The nanobody in this run covers a patch of a BrnT family toxin from an unclassified Sphingobium, where several strands meet a short helix and the neighbouring loops. The surface mixes aromatic and aliphatic side chains with polar groups and exposed backbone. All structures and changes in binding described here come from computation, not from experiment.

Target sequence: MRIEYDPSKRQKTLDARGLDFESIVMMFDRFHLIRTDERKDYGEVRYIMLGLLDERPVICVWTPRGDAIRVISMRIADDDEREIYWRELDRSR

Starting nanobody: DVQLVESGGGLVQPGGSLRLSCAASESISRIDTMAWYRQGPGEQRELVAVILYDGTALYADSVKGRFTISRDNAKNMVYLLMSNLRPEDTAVYYCNRNRRSPWGQGTQVTVSS

Predicted complex (target, then binder):
């Protein structure tokens, strides 16, 4: 699976938050919730993923691009989002 | 737990085709993501294909253009259509849901000349 991104934004996110856009592949291998990002019309379908990296809930916004995934942003989940993650994981069992 | 049972594997010659099936014990219409993984001899398990709730499919580079993932929510089934198989595709294939499921026993695919 190829990963695309703005290299400057990837580096800033890695430096500031310790999150690497390339790691999105690992999020698909753990429990995750995905919804279409409907906050505005982006001219493309964007997804918001609440998943797990390094045992921490993470929010990742991404979009399909042909046979690749373009990562738009990645951040640590806030307290409310983290609570949703663990609650939904418990419910999925 | 949602239980997943893989089937459809077998022995096939290079260039051949197989269709793998994954039967789920519960409705999969509420599952955001279903995926196929494979594990070759002495290798780590790797992601092969992903299908989202809306039918959007993503593929590992090694199988792009040759494999097709699909889902039938009415039958609680996920499929992996494998075409133009190569010896490197030899592995035990597993399906899993995006929320968390125990690994099944998998289904063996062997591609041998």
């Amino acid at each position: 699976m190829r990963i695309e991104y703005d290299p400057s934004k990837r580096q800033k996110t890695l430096d500031a938050r310790g999150l690497d856009f390339e790691s999105i592949v690992m999020m698909f291998d753990r429990f995750h919730l995905i919804r279409t990002d409907e906050r505005k019309d982006y001219g493309e379908v964007r997804y918001i993923m609440l998943g797990l990296l390094d045992e921490r809930p993470v929010i990742c916004v991404w979009t399909p691009r042909g046979d690749a995934i373009r990562v738009i942003s990645m951040r640590i989940a806030d307290d409310d989002e983290r609570e949703i993650y663990w609650r939904e994981l418990d419910r999925s069992r | 737990d949602v239980q997943l049972v893989e089937s459809g594997g077998g022995l096939v010659q290079p260039g051949g085709s197989l269709r793998l099936s994954c039967a789920a014990s519960e409705s999969i219409s509420r599952i955001d993501t279903m995926a196929w993984y494979r594990q070759g001899p002495g290798e780590q398990r790797e992601l092969v294909a992903v299908i989202l709730y809306d039918g959007t499919a993503l593929y590992a580079d090694s199988v792009k253009g040759r494999f097709t993932i699909s889902r039938d929510n009415a039958k609680n089934m996920v499929y992996l259509l494998m075409s133009n198989l190569r010896p490197e595709d030899t592995a035990v294939y597993y399906c899993n849901r995006n929320r968390r499921s125990p690994w099944g026993q998998g289904t063996q695919v062997t591609v041998s000349s």

Residues are numbered sequentially along each chain, not by an antibody scheme. At each step, a script edits the parent sequence, meaning the best design so far, and the variant is compared with that parent.

## Step 1: Y59V and N98Y

Together, Y59V in CDR2 and N98Y in CDR3 are predicted to impair binding. In the parent, binder Y59 only grazes target M1, while binder N98 lies against target H32 and hydrogen-bonds to its backbone. A tyrosine may be too long to do the same. However, the variant has no reliable pose, and the effects of the two edits cannot be separated.

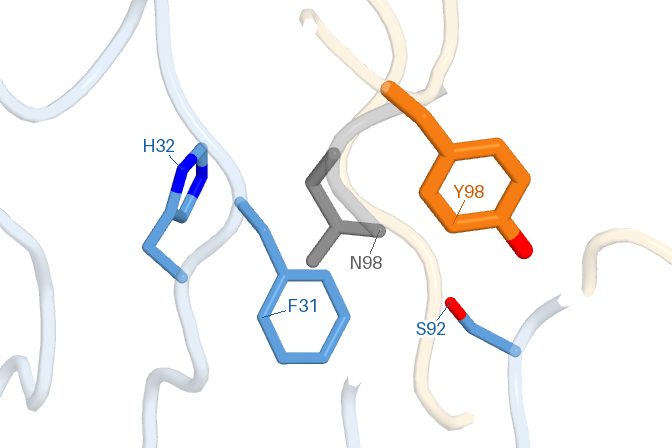
N98Y near target F31, H32 and S92, with the variant laid onto the parent's pose (old side chain gray, new one orange, target residues blue). Here and below, any dashes link polar atoms that lie close in one sampled model; a bond that most other predictions lack is treated as absent in the text.

## Step 2: T33N

With T33N in CDR1, predicted binding is reduced. Binder T33 touches target H32 and forms a hydrogen bond with it. Asparagine is also polar, but it reaches further and lacks threonine's branched shape, which may spoil the fit. Its own placement is uncertain.

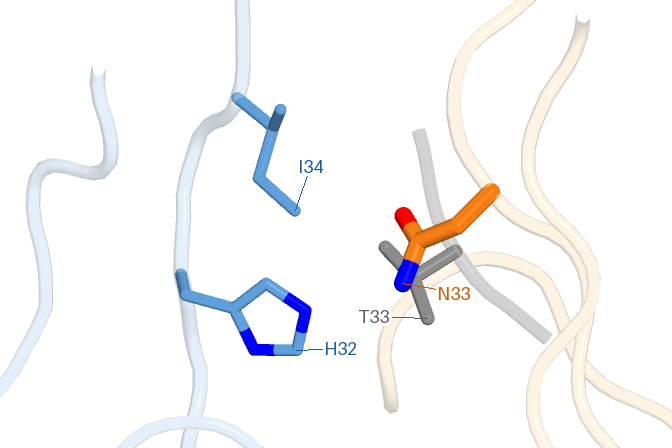
T33N beside target H32 and I34.

## Step 3: L58Y

The CDR2 edit L58Y is predicted to impair binding severely. Binder L58 nestles among target F28, W62 and I69, a nonpolar cluster well matched to leucine. The variant cannot be positioned with confidence, but a rigid ring tipped with a hydroxyl plausibly fits this space poorly.

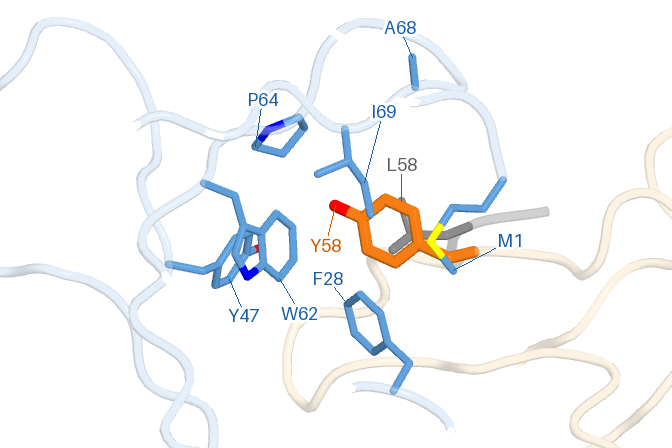
L58Y among target M1, F28, Y47, W62, P64, A68 and I69.

## Step 4: L58I

L58I also reduces predicted binding, though less than tyrosine does. Isoleucine has leucine's size and nonpolar character but branches closer to the backbone. No dependable pose emerges, yet the two results suggest that target F28, W62 and I69 select for shape as well as hydrophobicity.

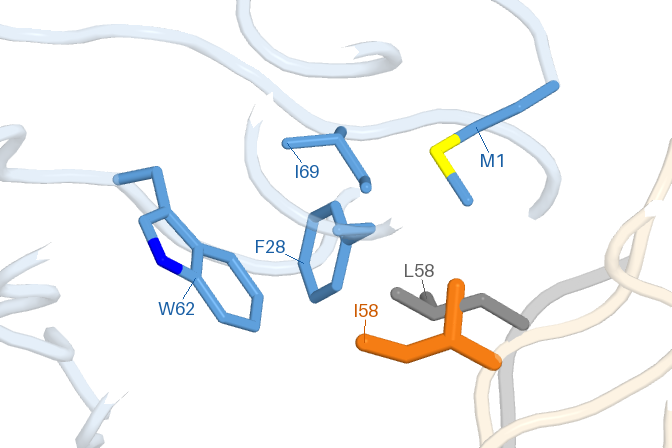
L58I with target M1, F28, W62 and I69.

## Step 5: L52G

Predicted binding falls sharply with L52G in CDR2. Binder L52 rests against target I34, Y47 and W62. Glycine has no side chain to cover these residues and also loosens the backbone. Either effect could explain why the model finds no convincing complex.

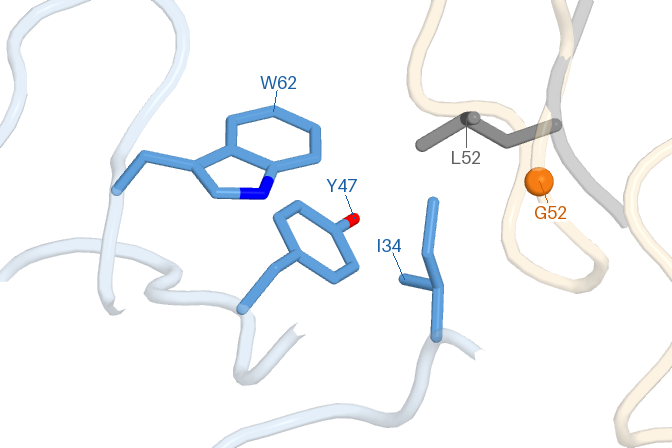
L52G facing target I34, Y47 and W62.

## Step 6: D32W

Placing tryptophan in CDR1, through D32W, is predicted to weaken binding. Binder D32 forms a salt bridge with target R35, touches target I34 and hydrogen-bonds to that residue's backbone. Tryptophan removes the charge and adds considerable bulk, probably a poor exchange at this polar spot, although its contacts remain unresolved.

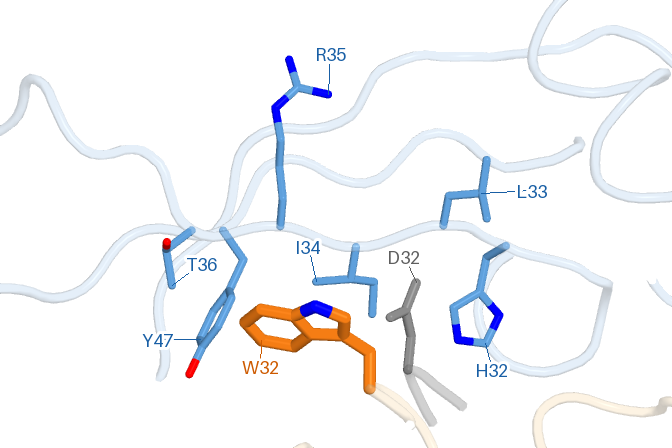
D32W near target H32, L33, I34, R35, T36 and Y47.

## Step 7: D54Q and R99L

Predicted binding is reduced when D54Q in CDR2 is paired with R99L in CDR3. Binder D54 hydrogen-bonds to target Y47, and the longer, neutral glutamine may not reproduce that geometry. Binder R99 has no consistent partner in this parent. With no trustworthy pose for the variant, either edit could be responsible.

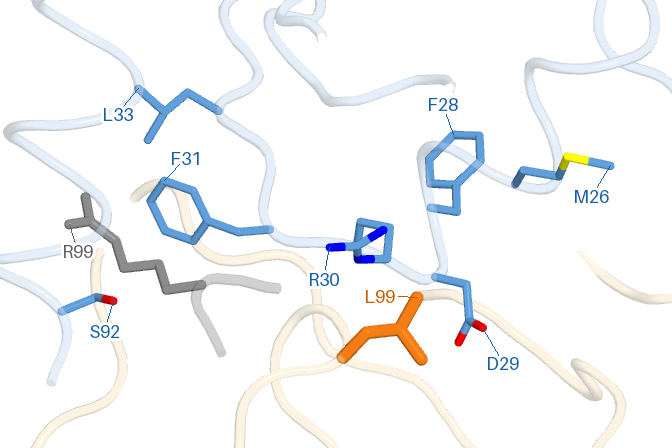
R99L near target F28, D29, R30, F31 and S92, with the variant laid onto the parent's pose.

## Step 8: L52M

L52M brings a large drop in predicted binding. Methionine is nonpolar, but it is unbranched and more flexible than leucine, and the variant settles into no clear pose. The surface formed by target I34, Y47 and W62 may need a compact, branched side chain.

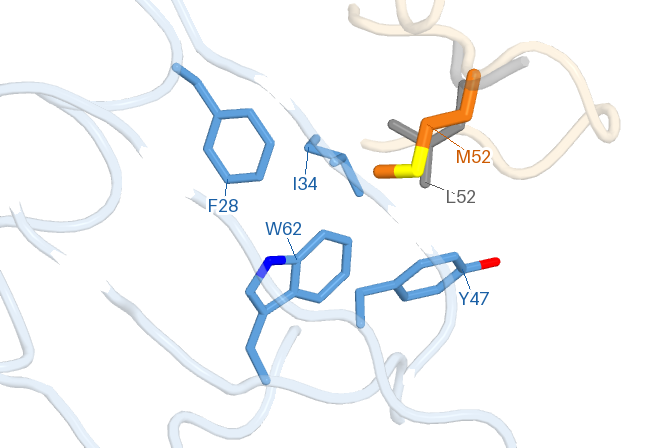
L52M among target F28, I34, Y47 and W62.

## Step 9: Y53L and R99W

Combining Y53L in CDR2 with R99W is predicted to impair binding greatly. Binder Y53 lies against target I34 and hydrogen-bonds to target T36, including its backbone. Leucine's side chain cannot form hydrogen bonds, while tryptophan puts a large ring into CDR3. Both are plausible costs, but the variant's placement is too uncertain to say more.

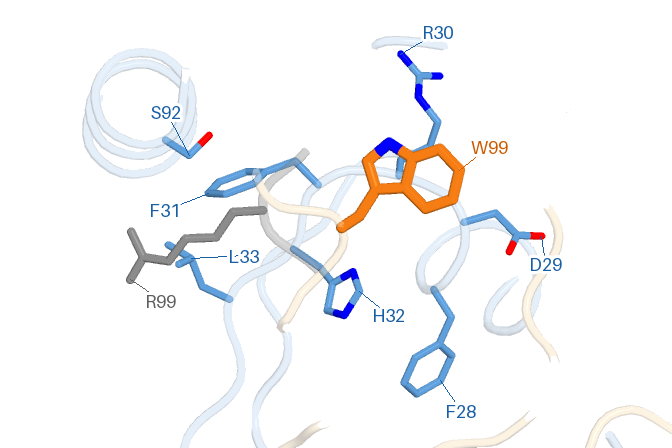
R99W near target F28, D29, R30, F31, H32 and S92.

## Step 10: I31L

With I31L in CDR1, predicted binding is improved. Neither the old nor the new residue touches the target steadily. Elsewhere, binder D32 loses its hydrogen bond to the backbone of target I34, binder T33 loses its hydrogen bond to target H32, and binder R100 parts from target L89. These contacts do not explain the gain, which might come from a change in loop shape. I31L is carried forward in the parent sequence.

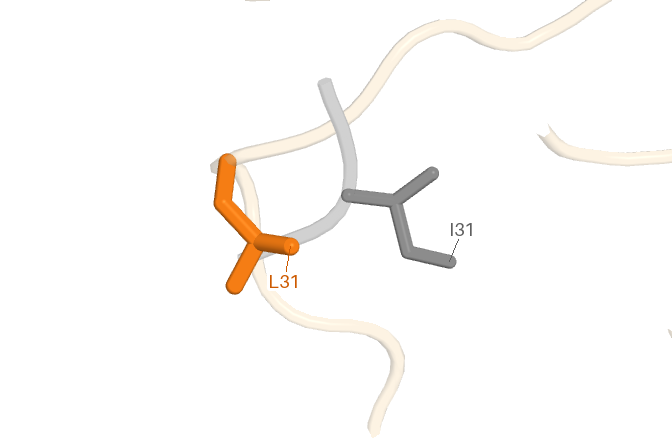
I31L, with no target residue close enough to be drawn.

## Step 11: T33S

T33S strongly reduces predicted binding. In the current parent, binder T33 only brushes target H32 and I34, so its contacts hardly account for so large a loss, and the variant has no firm pose. Serine keeps the hydroxyl but drops the methyl group. As with asparagine, the missing branch may matter, perhaps for supporting the binder's own structure.

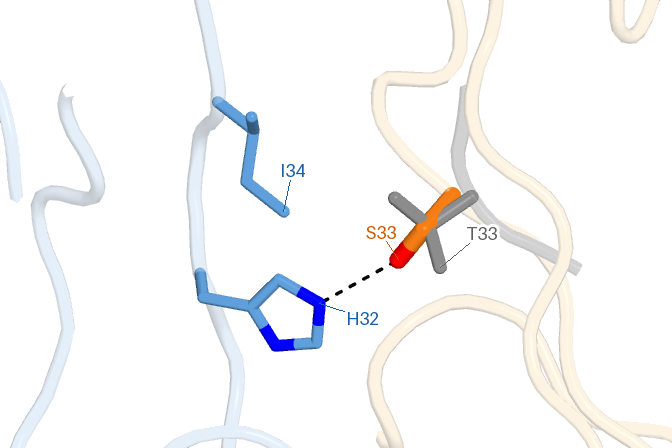
T33S beside target H32 and I34.

## Step 12: L52D and T56N

The CDR2 pair L52D and T56N is predicted to weaken binding considerably. Binder L52 now touches target Y47 and W62, and binder T56 hydrogen-bonds to target Y47. Aspartate would bring a charge against aromatic rings, where shedding water is costly, and asparagine could shift the hydrogen bond. No credible pose is available to test either explanation.

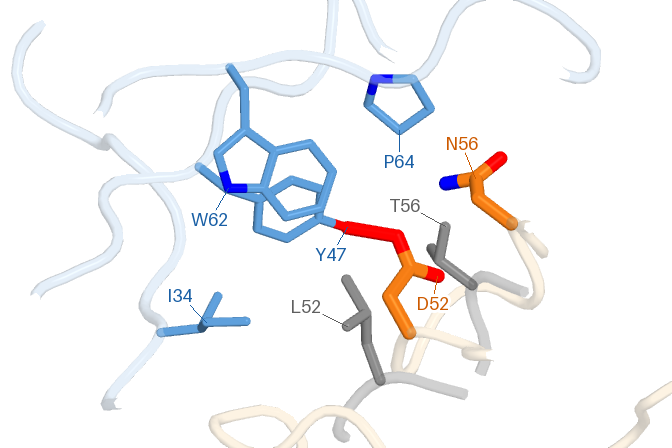
L52D and T56N near target I34, Y47, W62 and P64.

## Step 13: T56W

Predicted binding is much reduced by T56W. A large double ring replaces the small binder residue that hydrogen-bonds to target Y47. Loss of the hydroxyl, crowding or both could be the cause, since the model cannot place this variant reliably.

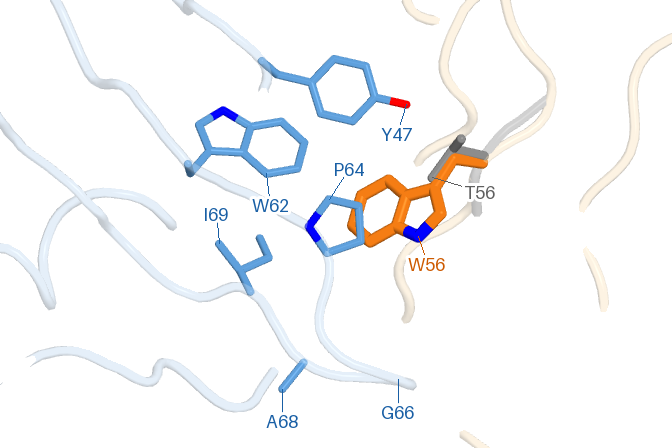
T56W near target Y47, W62, P64, G66, A68 and I69.

## Step 14: L52I and R99G

L52I together with R99G is predicted to improve binding greatly. Binder L52 touches target Y47 and W62, whereas I52 touches target I34 and Y47, keeping a compact, branched group on this surface. In the parent, binder R99 lies against target F31 and S92 and forms a salt bridge with target E88. G99 gives these contacts up and sits lightly along the target from F28 to H32.

The binder's framework also engages: Y37 gains a hydrogen bond to target D29, and L47 meets target F28. Binder L58 reaches target M1, while binder N98 loses its packing against target H32. Removing the arginine may let the nanobody seat more closely, but neither edit is tested alone, so the credit is shared. Both enter the parent sequence.

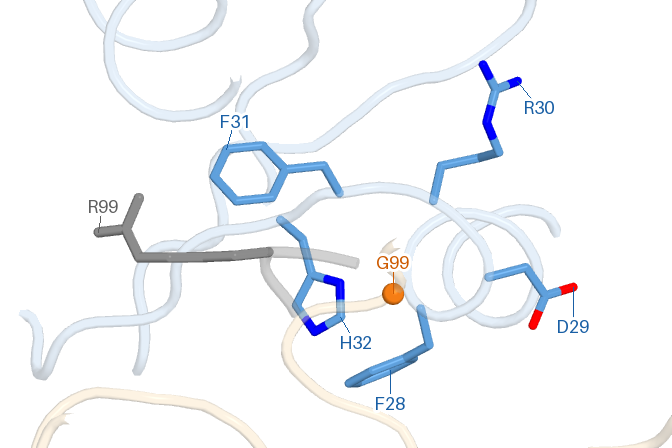
R99G alongside target F28, D29, R30, F31 and H32, with the old binder laid onto the new pose.

## Step 15: T33R and Y59F

Predicted binding drops steeply with T33R and Y59F. Binder T33 rests against target H32, and the long, charged arginine is a drastic replacement. Binder Y59, which only skims target M1, loses its hydroxyl. The result agrees with earlier losses at position 33, but a double edit with an unresolved pose cannot confirm the cause.

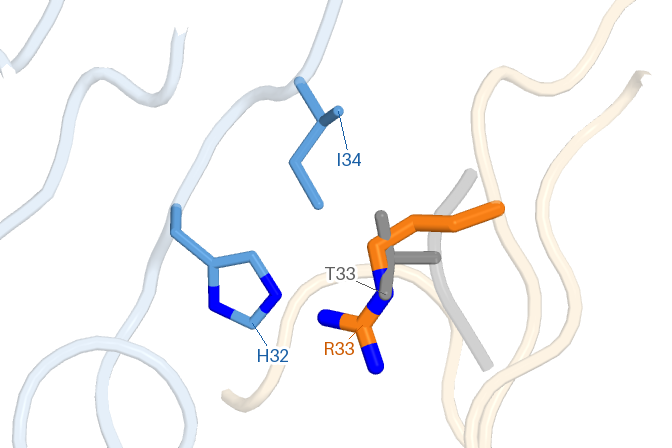
T33R beside target H32 and I34.

## Step 16: G99N

On its own, G99N is predicted to impair binding heavily. Binder N99 presses against target D29 and R30, binder I52 gains contact with target W62, and binder R100 hydrogen-bonds to the backbone of target E88. Meanwhile, binder Y37 loses its hydrogen bond to target D29, binder N98 loses a backbone hydrogen bond to target H32, and binder Y53 leaves target R35.

New contacts can evidently cost better ones. A side chain here seems to disturb the close fit that glycine permits, which would also agree with the leucine and tryptophan variants.

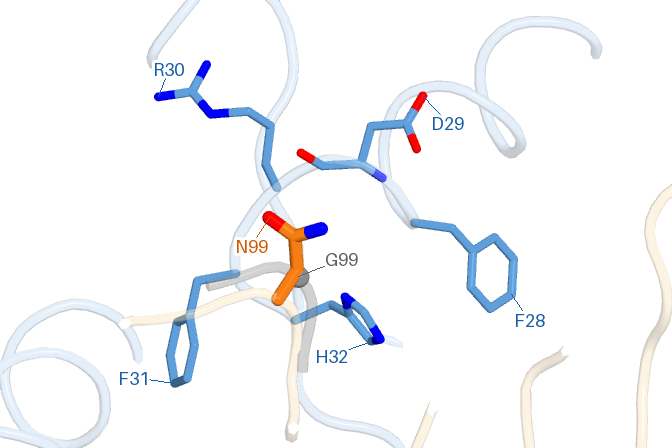
G99N alongside target F28, D29, R30, F31 and H32.

## Step 17: I52F and L58T

With I52F and L58T, predicted binding is markedly reduced. Binder I52 touches target I34 and Y47, while binder L58 touches target M1, W62 and I69. Phenylalanine may overfill the first site, and the smaller, polar threonine may leave the second poorly covered. The variant's pose is undetermined, and the loss cannot be assigned to one edit.

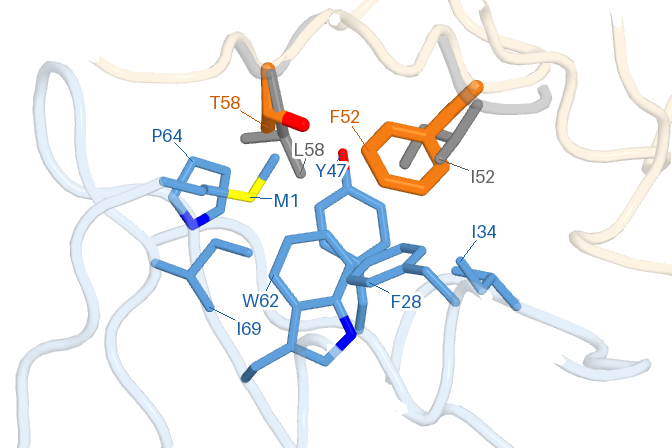
I52F and L58T among target M1, F28, I34, Y47, W62, P64 and I69, with the variant laid onto the parent's pose.

## Step 18: T56F and Y59M

T56F and Y59M together lower predicted binding. Binder F56 touches target Y47, W62 and P64 but lacks threonine's hydrogen bond to Y47. Binder M59 loses the faint contact with target M1. Binder G99 gains a backbone-to-backbone hydrogen bond with target F31, while binder L58 loses target W62. The added ring may compete with L58 for that surface, though Y59M could also contribute.

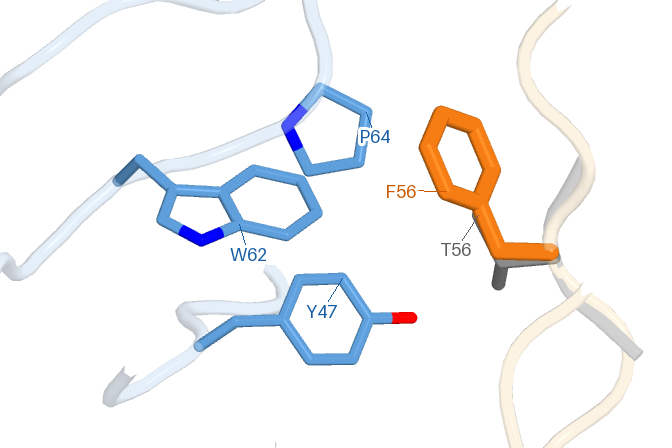
T56F near target Y47, W62 and P64.

## What the predictions favor

The best design overall comes from step 14 and carries I31L, L52I and R99G. It is predicted to bind far better than the starting nanobody, and its interface is modelled with confidence.

Final nanobody: DVQLVESGGGLVQPGGSLRLSCAASESISRLDTMAWYRQGPGEQRELVAVIIYDGTALYADSVKGRFTISRDNAKNMVYLLMSNLRPEDTAVYYCNRNGRSPWGQGTQVTVSS

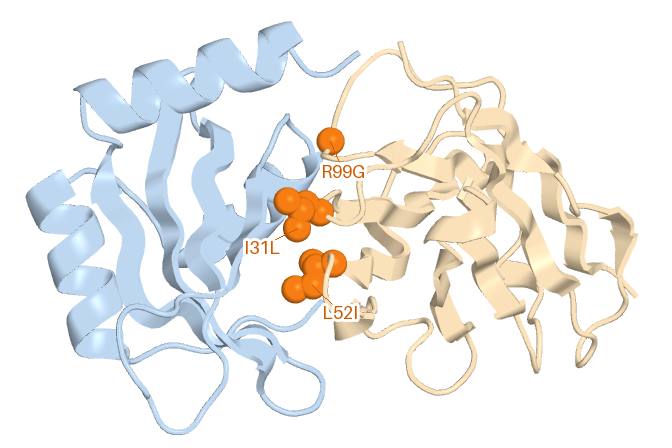
The whole final complex, with the target pale blue, the binder pale orange and the side chains that differ from the start as orange spheres.

The predictions favor compact, branched, nonpolar side chains at the heart of CDR2: binder I52 against target I34 and Y47, and binder L58 against target M1, W62 and I69. Hydrogen bonds surround this core, from binder Y53 to target T36 and from binder D54 and T56 to target Y47. In CDR1, threonine is preferred at position 33, next to target H32, and leucine at position 31, where it touches target R35 in the final model.

In CDR3, glycine is favored at position 99. On either side, binder N98 hydrogen-bonds with the backbone of target H32, and binder R100 engages target F31 and S92. The framework extends the interface, with binder L47 joining CDR2's V50 against target F28, and binder Y37 hydrogen-bonding to target D29 and the F28 backbone.

The changes to avoid, on these predictions, are aromatic rings at binder positions 52, 56 and 58, glycine, methionine or aspartate at 52, a side chain at 99, and replacement of T33 or L58, though some of these appear only in paired edits. This target seems to reward a close fit with its hydrogen bonds intact more than added bulk.